Side-chain changes in a minibinder against a Bacillales 8-oxo-dGTP diphosphatase

The target was an 8-oxo-dGTP diphosphatase from Bacillales, possibly a single domain of the protein. The binding site lay mostly on its strands and extended into loops, including the N-terminal segment. All structures and effects on binding described here are computed estimates, not measurements.

Target sequence: MTAVINKNGYEFLECIPLNEHEVKNYEPLAGSYAVVRFGAKYLICFNTWRKQWELPAGGRDDEETAKECAIRELFEETAQVVHDMDFKGLLKVRKPDGAIKFNPIYFADLEYIVPFKENNETDKICSGI

Starting binder, 81 residues: MLTIEEAIKKLFSMEDKPGRLIIKKIDKDGEEEIATIPYKTKEMAILHLLVLYVAFLGYEEDGEVEYTVQIKIVDEDEENN

Computed backbone of the complex, before any changes:
């Protein structure tokens, strides 16, 4: 079976469909993905440092929950404000150094999105699909 | 066999049941299954497929690489799937 490795050296291992209360069984938890849908479209961001399109995501601050991380990263990268998000599973990944990590995936469905503001990490917002 | 975009559209419109996605890579060397994504809801399936595509597949050299998705619904009451 051929390994699925992105251009940054991260290897996709598994998508794990579980309930949020089971997350405590998976360590280490890394940063959260914050996936937003509006209509038939999904929000993606262009990252100016890595020069690529990405889903909104980032690492947890020290005392944040995985959900709080998703909500904060979504705001920081896209200006979208949500008060809650739905947990949708874990992404299991091997880092370039060989260590395993798990990324929680969160979701919100919005009727509309607010206009994009440029910031240090996000150059523009596009919807795809 | 569906493209990734076709699979997302199909999942969006179909009945919400548990299942799995089978993802294959097709290139000049042939066809190879690269991932299986089990899911409890179709929304889970769509989101996991998006994460796989955006974070891992969408930045490979294209032109000679294609991805296909097969959707398999879990049906415990019958043996015709």
């Amino acid at each position: 079976m051929t390994a699925v490795i992105n251009k940054n050296g991260y290897e996709f291992l598994e998508c794990i469909p579980l309930n949020e209360h089971e997350v405590k069984n998976y360590e280490p938890l890394a940063g959260s993905y914050a996936v937003v849908r509006f209509g038939a479209k999904y929000l993606i961001c262009f990252n100016t440092w890595r020069k690529q399109w990405e889903l909104p995501a980032g690492g947890r601050d020290d005392e944040e929950t995985a959900k709080e991380c998703a909500i904060r990263e979504l705001f920081e990268e896209t200006a979208q404000v949500v008060h809650d998000m739905d947990f949708k599973g874990l992404l299991k990944v091997r880092k370039p150094d060989g260590a395993i990590k798990f990324n929680p995936i969160y979701f919100a469905d919005l009727e509309y999105i607010v206009p994009f503001k440029e910031n240090n990490e996000t150059d523009k917002i596009c919807s795809g699909i | 066999m569906l493209t990734i975009e076709e699979a997302i559209k199909k999942l969006f419109s179909m009945e919400d049941k548990p299942g799995r996605l089978i993802i294959k890579k097709i290139d000049k060397d042939g066809e190879e299954e690269i991932a299986t994504i089990p899911y409890k809801t179709k929304e889970m399936a769509i989101l996991h497929l998006l994460v796989l595509y955006v974070a891992f597949l969408g930045y490979e050299e294209d032109g000679e690489v294609e991805y296909t998705v097969q959707i398999k619904i879990v049906d415990e009451d019958e043996e015709n799937n």

In the starting model, the binder's second helix lay across a largely hydrophobic surface that included target Phe12, Tyr33, Tyr42, Leu91 and Ile105. Its second strand ran beside target Thr2 and Val4, and its first helix reached target Arg37 and Ile129. Each variant was made from the best design so far and compared with it. All changes refer to the binder, and because they came in pairs, explanations of individual effects are inferences.

The predicted effect of Thr36Val + His48Asn was to improve target engagement. Position 36, in the second strand, had no lasting target contact before or after. In the second helix, His48 had hydrogen-bonded to the backbone of target Lys88, whereas Asn48 bonded to the backbone of target Cys15. The binder repositioned, bringing its Ile37 and Val51 against target Phe12. A small amide suits an exposed backbone, and valine suits a strand, so either could have helped. Both changes were carried forward.

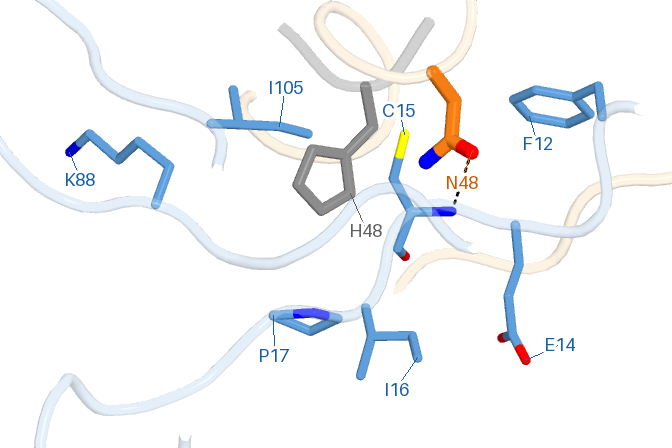
His48Asn near target Cys15 and Lys88, with the old side chain in gray, the new one in orange and target residues in blue. These views use one predicted model apiece and draw its polar contacts as dashes; a bond that most other predictions lack is treated as absent in the text.

Glu43Asp + Leu52Lys was predicted to reduce affinity sharply. Both positions lay in the second helix. The shorter Asp43 traded a salt bridge with target Lys88 for one with target Arg37. Lys52 still touched target Val4 and Phe12, but placed a charge against hydrophobic groups that had suited leucine, a plausible source of the loss.

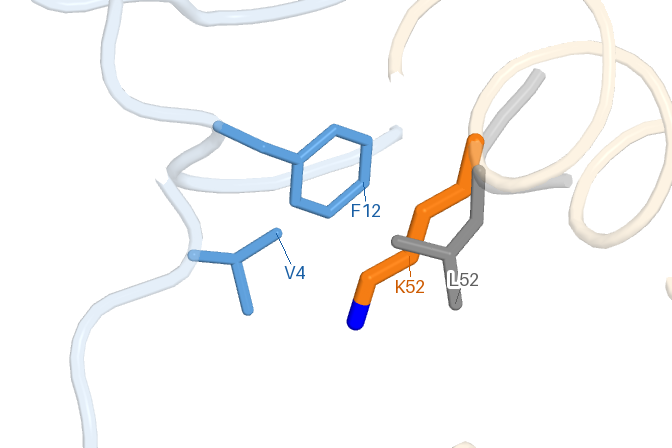
Leu52Lys beside target Val4 and Phe12.

With Tyr53Lys + Ala55Asn, again in the second helix, the binder was expected to bind far less avidly. Tyr53 had rested against target Ile129, and lysine gave up that contact. Asn55 added hydrogen bonds to target Tyr33 and the backbone of target Leu55. These apparently did not repay the lost aromatic packing or the cost of burying an amide.

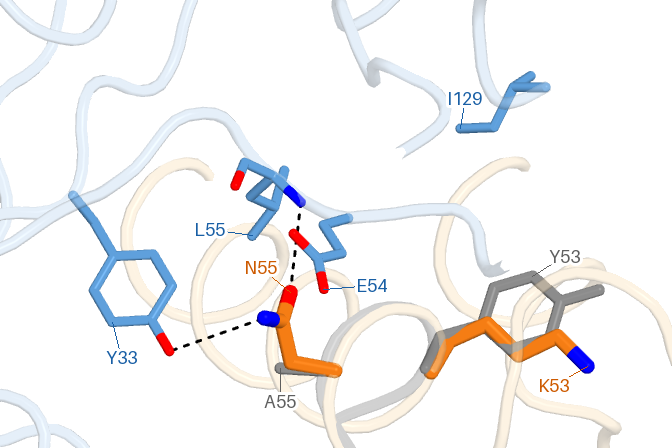
Tyr53Lys and Ala55Asn with target Tyr33, Glu54, Leu55 and Ile129.

With Glu5Ile + Ile34Thr, the modelled binder appeared to bind much less tightly. Ile5, in the first helix, made fuller contact with target Ile129 than glutamate had. In the second strand, Ile34 had grazed target Thr2 and Val4, and threonine grazed only Thr2. The binder's Glu32 and Ala55 lost hydrogen bonds while others formed elsewhere, so the contacts did not readily explain so large a loss.

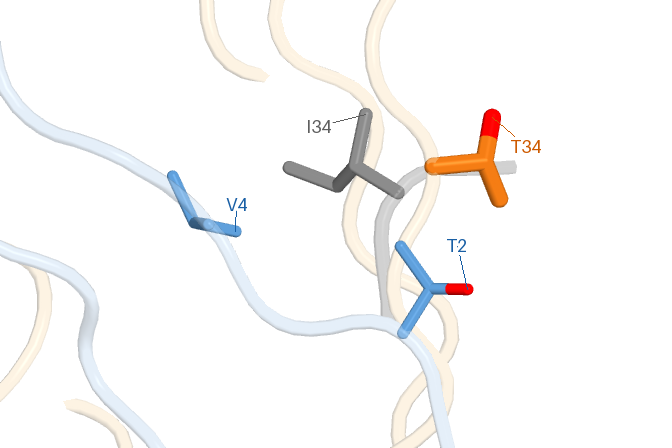
Ile34Thr near target Thr2 and Val4.

Ala35Asn + Leu57Arg gave looser predicted binding. Position 35, in the second strand, remained at the margin of the interface. Near the end of the second helix, Leu57 had covered target Val4, whereas Arg57 lay against target Trp53 in a rearranged complex. Arginine can stack on an indole ring, but this may have been a poor exchange for the aliphatic contact.

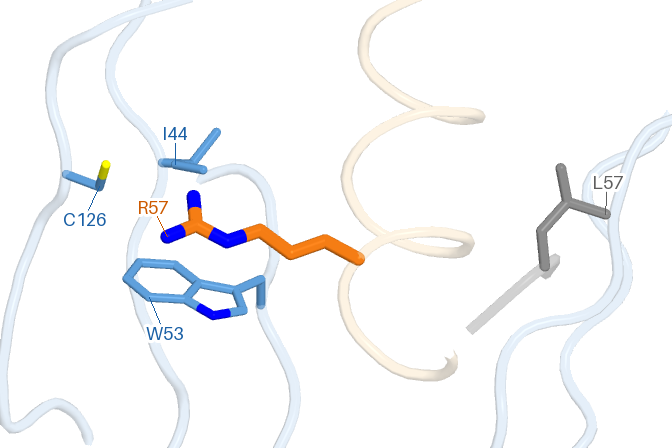
Leu57Arg with target Ile44, Trp53 and Cys126, the old binder overlaid on the new pose.

In the predictions, Asn48His + Glu61Lys appeared neutral. The restored His48 again bonded to the backbone of target Lys88 and touched target Cys15. Lys61, in the loop after the second helix, lost only faint contacts with target Trp53 and Ser127. Either polar residue therefore seemed acceptable at position 48, which cautioned against crediting the earlier gain to asparagine alone. The variant was not retained.

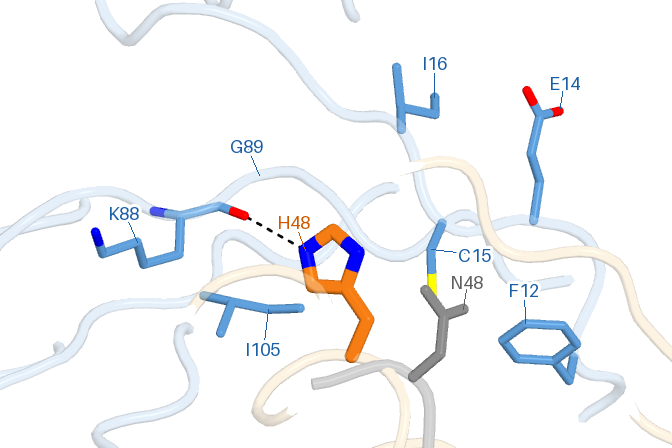
Asn48His near target Cys15, Lys88 and Gly89.

The computed effect of Asn48Phe + Leu57Phe was a large reduction in target engagement. Phe48 spread across target Cys15, Pro17, Gly89 and Ile105, but could not supply the side-chain hydrogen bond to the target backbone. Phe57 kept the contact with target Val4. The binder moved, suggesting that the added bulk did not fit the earlier arrangement.

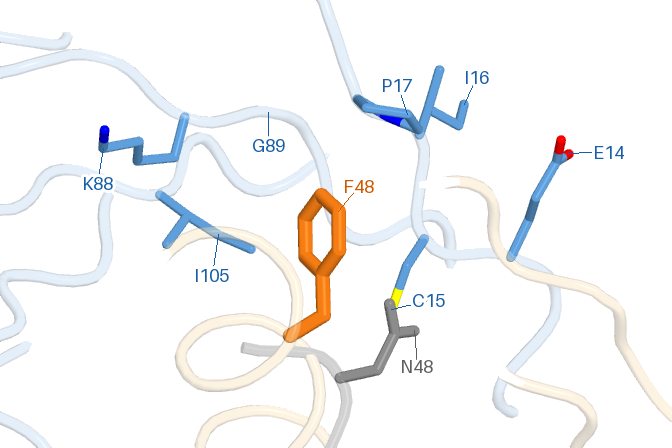
Asn48Phe among target Cys15, Pro17, Gly89 and Ile105.

Glu32Gln + Asn48Leu was predicted to lower affinity greatly. Gln32, in the second strand, lost the hydrogen bond that glutamate had made to target Thr2. Leu48 met target Phe12 instead of bonding to target Cys15, and the binder's Val51 left both residues. Leucine is close to asparagine in size, so polarity may have mattered here as well as bulk.

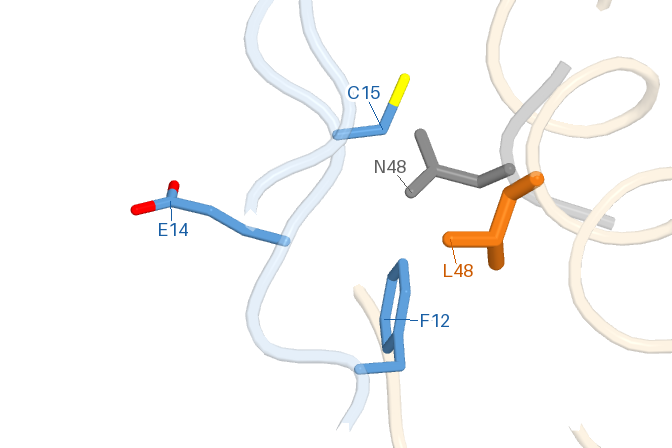
Asn48Leu with target Phe12, Glu14 and Cys15.

With Phe12Leu + Glu33Gln, the binder was expected to bind more avidly. In the first helix, the binder's Phe12 had leaned on target Arg37, whereas the smaller leucine met target Ala40. In the second strand, Glu33 had only brushed target Thr2. Gln33 lay along target Thr2, Ala3 and Val4 and hydrogen-bonded to the backbone of target Ile5, plausibly because an amide can donate a bond where a carboxylate cannot. The binder's Lys25 also bonded to that backbone, and its Ile4 and Ile8 gained contact with target Ile129. Both changes were carried forward, giving a new best design so far.

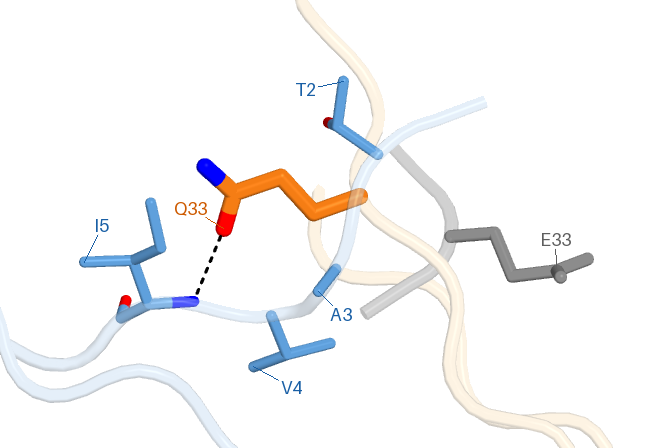
Glu33Gln beside target Thr2, Ala3, Val4 and Ile5, the old binder overlaid on the new pose.

With Glu43Phe + Glu60Leu, the modelled binder appeared to bind less tightly. Glu43 had by then been marginal to the interface, and phenylalanine made new contacts with target Val35, Lys88, Ile105 and Phe107. In the loop, however, Leu60 gave up a salt bridge with target Lys7 and contact with target Gln52. The binder also moved, and its Lys25 lost the bond to target Ile5. These losses may have outweighed the new packing.

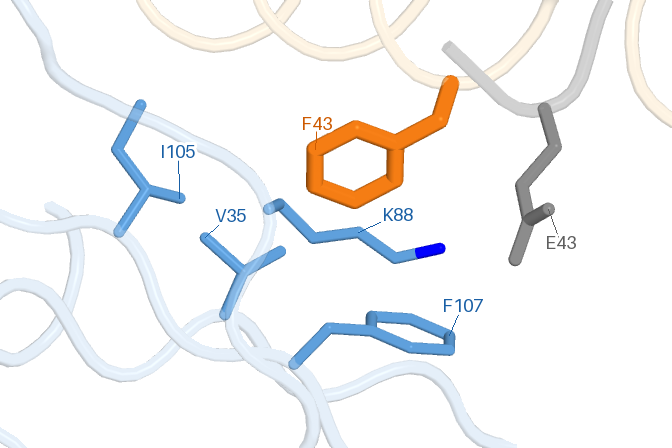
Glu43Phe among target Val35, Lys88, Ile105 and Phe107.

Ala55Ser + Phe56Leu gave much looser predicted binding. Phe56, in the second helix, had nestled among target Val4, Asn6, Tyr10, Glu11, Phe12 and Val93, with its backbone bonded to Asn6. Leucine held none of these contacts in the repositioned complex. Ser55 left target Tyr33 and Leu55 for target Asn6. A flat aromatic ring probably filled this site in a way that a branched side chain could not.

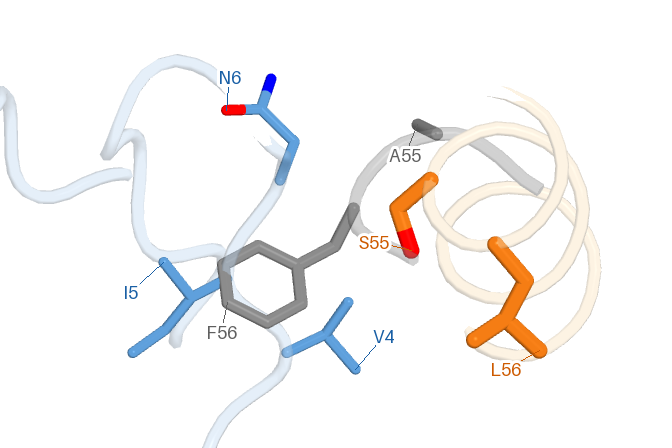
Ala55Ser and Phe56Leu with target Val4, Ile5 and Asn6, the old binder overlaid on the new pose.

In the predictions, Glu5Gln + Phe56Asn compromised binding severely. Gln5 loosened the contact with target Ile129, and Asn56 made no persistent contact. The binder moved, and its Ile4 and Ile8 also left target Ile129. A small polar group was presumably a poor substitute for the ring in a largely hydrophobic site.

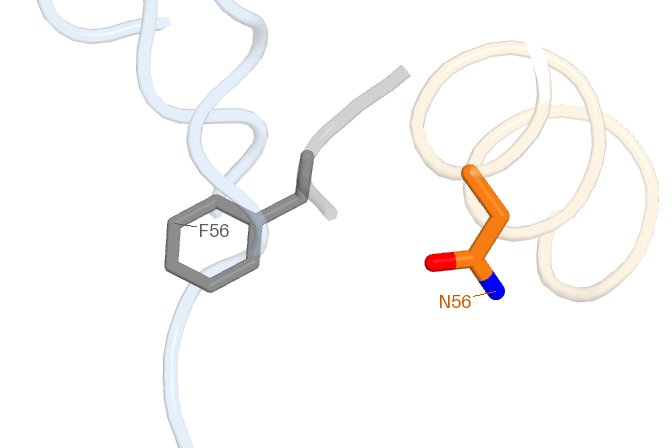
Phe56Asn, with the old binder overlaid on the new pose and no target residue close enough to be drawn.

The predicted effect of Lys25Phe + Phe56Lys was a steep fall in target engagement. In the first strand, Phe25 touched target Thr2 but lacked the amino group that had bonded to the backbone of target Ile5. Lys56 did not occupy the phenylalanine site, where its charge would probably have been costly to bury. The binder was displaced, and its Gln33 lost target Ala3 and Val4.

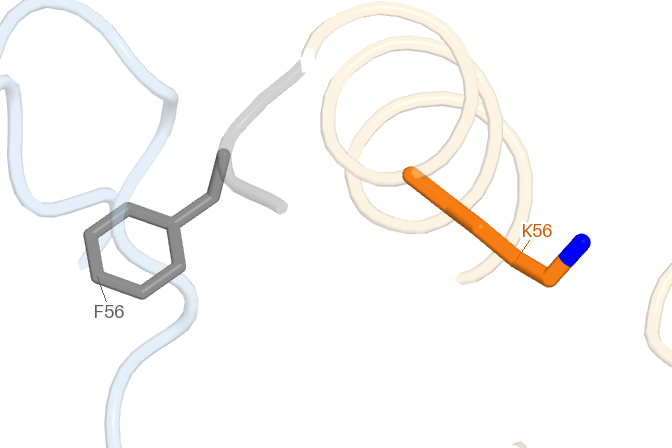
Phe56Lys, with the old binder overlaid on the new pose and no target residue near enough to show.

Ile8Leu + Glu43Asn was predicted to preserve affinity. Leu8, in the first helix, kept the contact with target Ile129 but not that with target Tyr42. Asn43 replaced faint contacts with target Lys88 and Phe107 by a hydrogen bond to target Arg37. Position 43 thus did not seem to need a negative charge. The best design so far was kept.

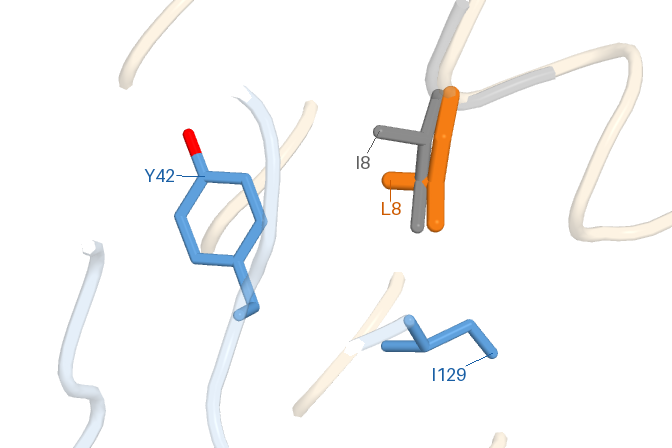
Ile8Leu with target Tyr42 and Ile129.

With Leu50Gly + Leu52Ile, the binder was expected to bind far less avidly. Glycine removed the side chain that had rested on target Tyr42, while Ile52 maintained contact with target Phe12. The binder's Lys25 and Gln33 also lost contacts with the target's N-terminal segment. Glycine and isoleucine both favor helices less than leucine does, so a weakened second helix may have added to the loss of packing.

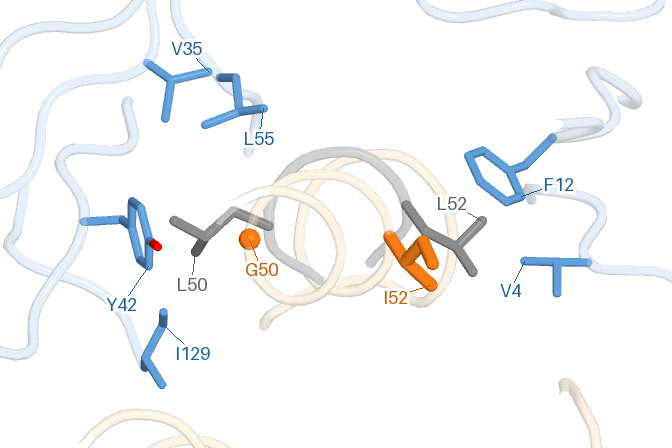
Leu50Gly and Leu52Ile with target Val4, Phe12, Tyr42 and Leu55.

With Lys25Ser + Phe56Met, the modelled binder appeared to bind much less tightly. The short Ser25 bonded to the backbone of target Ala3 instead of Ile5. Met56 retained only target Val4 from the phenylalanine site, and the binder again changed position. As with leucine, hydrophobicity without a ring seemed insufficient.

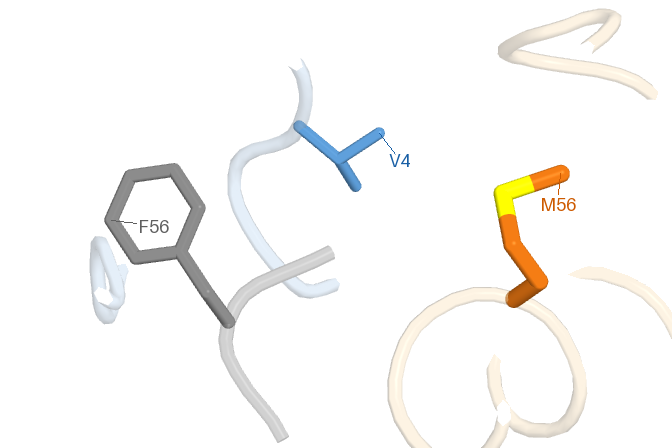
Phe56Met beside target Val4, the old binder overlaid on the new pose.

Leu12Met + Tyr59Glu gave far looser predicted binding. Met12 moved from target Ala40 to target Tyr42. In the loop, Glu59 preserved a backbone hydrogen bond with target Trp53 but lost the packing that tyrosine had made against target Trp53 and Ile129. The binder's Ile4 and Ile8 also left Ile129, suggesting that the tyrosine had helped to organize a hydrophobic cluster there.

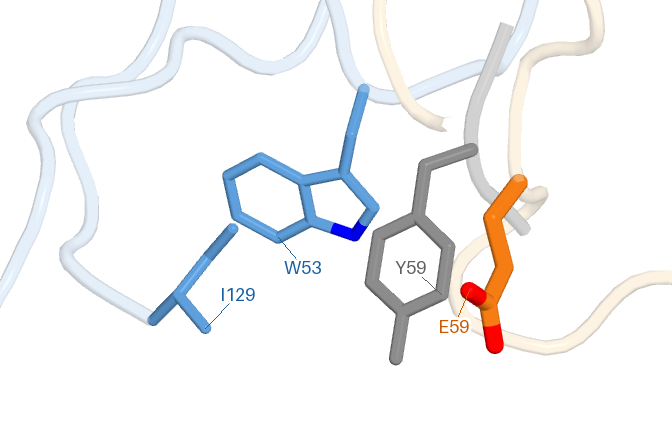
Tyr59Glu with target Trp53 and Ile129.

In the predictions, Ile46Val + Leu57Met compromised binding heavily. Val46, in the second helix, still reached target Tyr42. Met57 lost the contacts that leucine had made with target Val4 and Asn6, and the binder's Ile34 left target Met1. The more flexible methionine may have held the N-terminal segment poorly, although the drop was large for such modest changes.

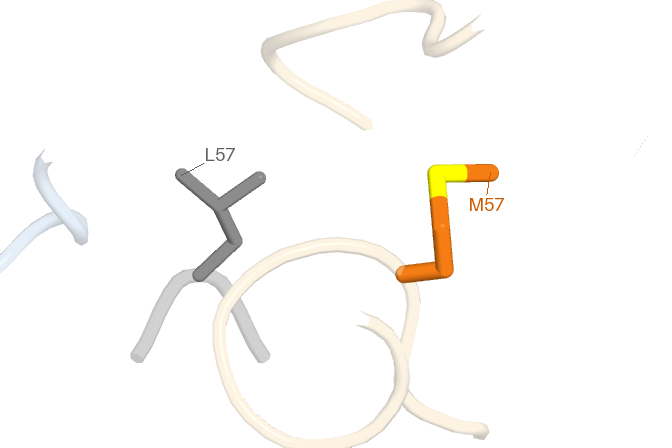
Leu57Met, with the old binder overlaid on the new pose and no target residue close enough to be drawn.

The computed effect of Asn48Met + Gly58Asn was a large decline in target engagement. Asn48, which in the best design so far touched target Cys15 without the earlier hydrogen bond, gave way to a longer side chain that also reached target Phe12 and Glu14. In the loop, Asn58 added contacts with target Lys7, Gln52 and Trp53, including a bond to the Trp53 backbone. The binder moved, however, and its first helix lost contacts with target Ala40, Tyr42 and Ile129. Crowding at either position could have been responsible.

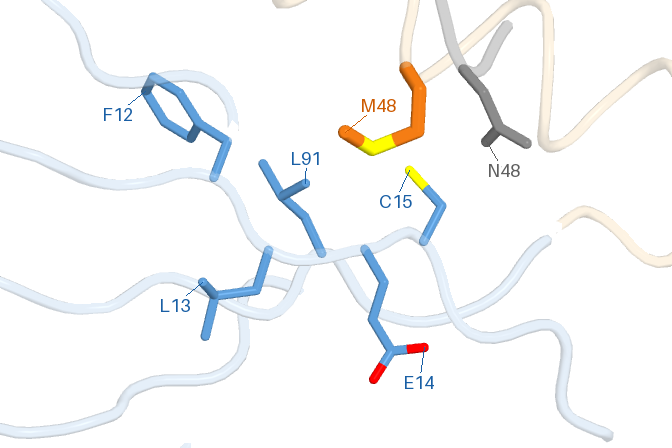
Asn48Met with target Phe12, Glu14, Cys15 and Leu91.

The best design overall carried Phe12Leu + Glu33Gln + Thr36Val + His48Asn. It was predicted to bind far better than the starting design, and its interface was modelled with confidence.

Final binder: MLTIEEAIKKLLSMEDKPGRLIIKKIDKDGEEQIAVIPYKTKEMAILNLLVLYVAFLGYEEDGEVEYTVQIKIVDEDEENN

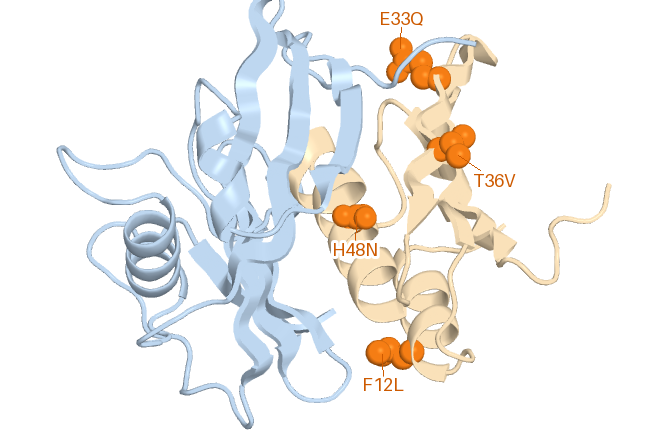
The final complex, with the target in pale blue, the binder in pale orange and side chains that differ from the start as orange spheres.

Taken together, the predictions favored a binder with a hydrophobic second helix, although no change was tested alone. The clearest preference was for Phe56 in the site around target Val4, Tyr10, Phe12 and Val93, since every variant that replaced it fared far worse. Around it, the favored binder residues were Leu52 against target Phe12, Leu57 against target Val4, and a small Ala55 against target Tyr33 and Leu55. The binder's Ile46 and Leu50 covered target Tyr42, while its Leu47 and Val51 met target Ile105. Position 48 suited asparagine or histidine, and position 43 accepted glutamate or asparagine.

At the edges, the predictions favored the binder's Lys25 and Gln33 as hydrogen-bond partners for the backbone of target Ile5, its Tyr59 against target Trp53 and Ile129, and its Glu60 opposite target Lys7. Aliphatic residues at binder positions 4, 8 and 12 completed the interface at target Ile129 and Ala40. The predictions argued against hydrophobic residues at position 48, glycine within the second helix, and charged or polar groups in place of that helix's hydrophobic contacts. They also disfavored adding local contacts at the cost of displacing the binder from the target's N-terminal segment or Ile129.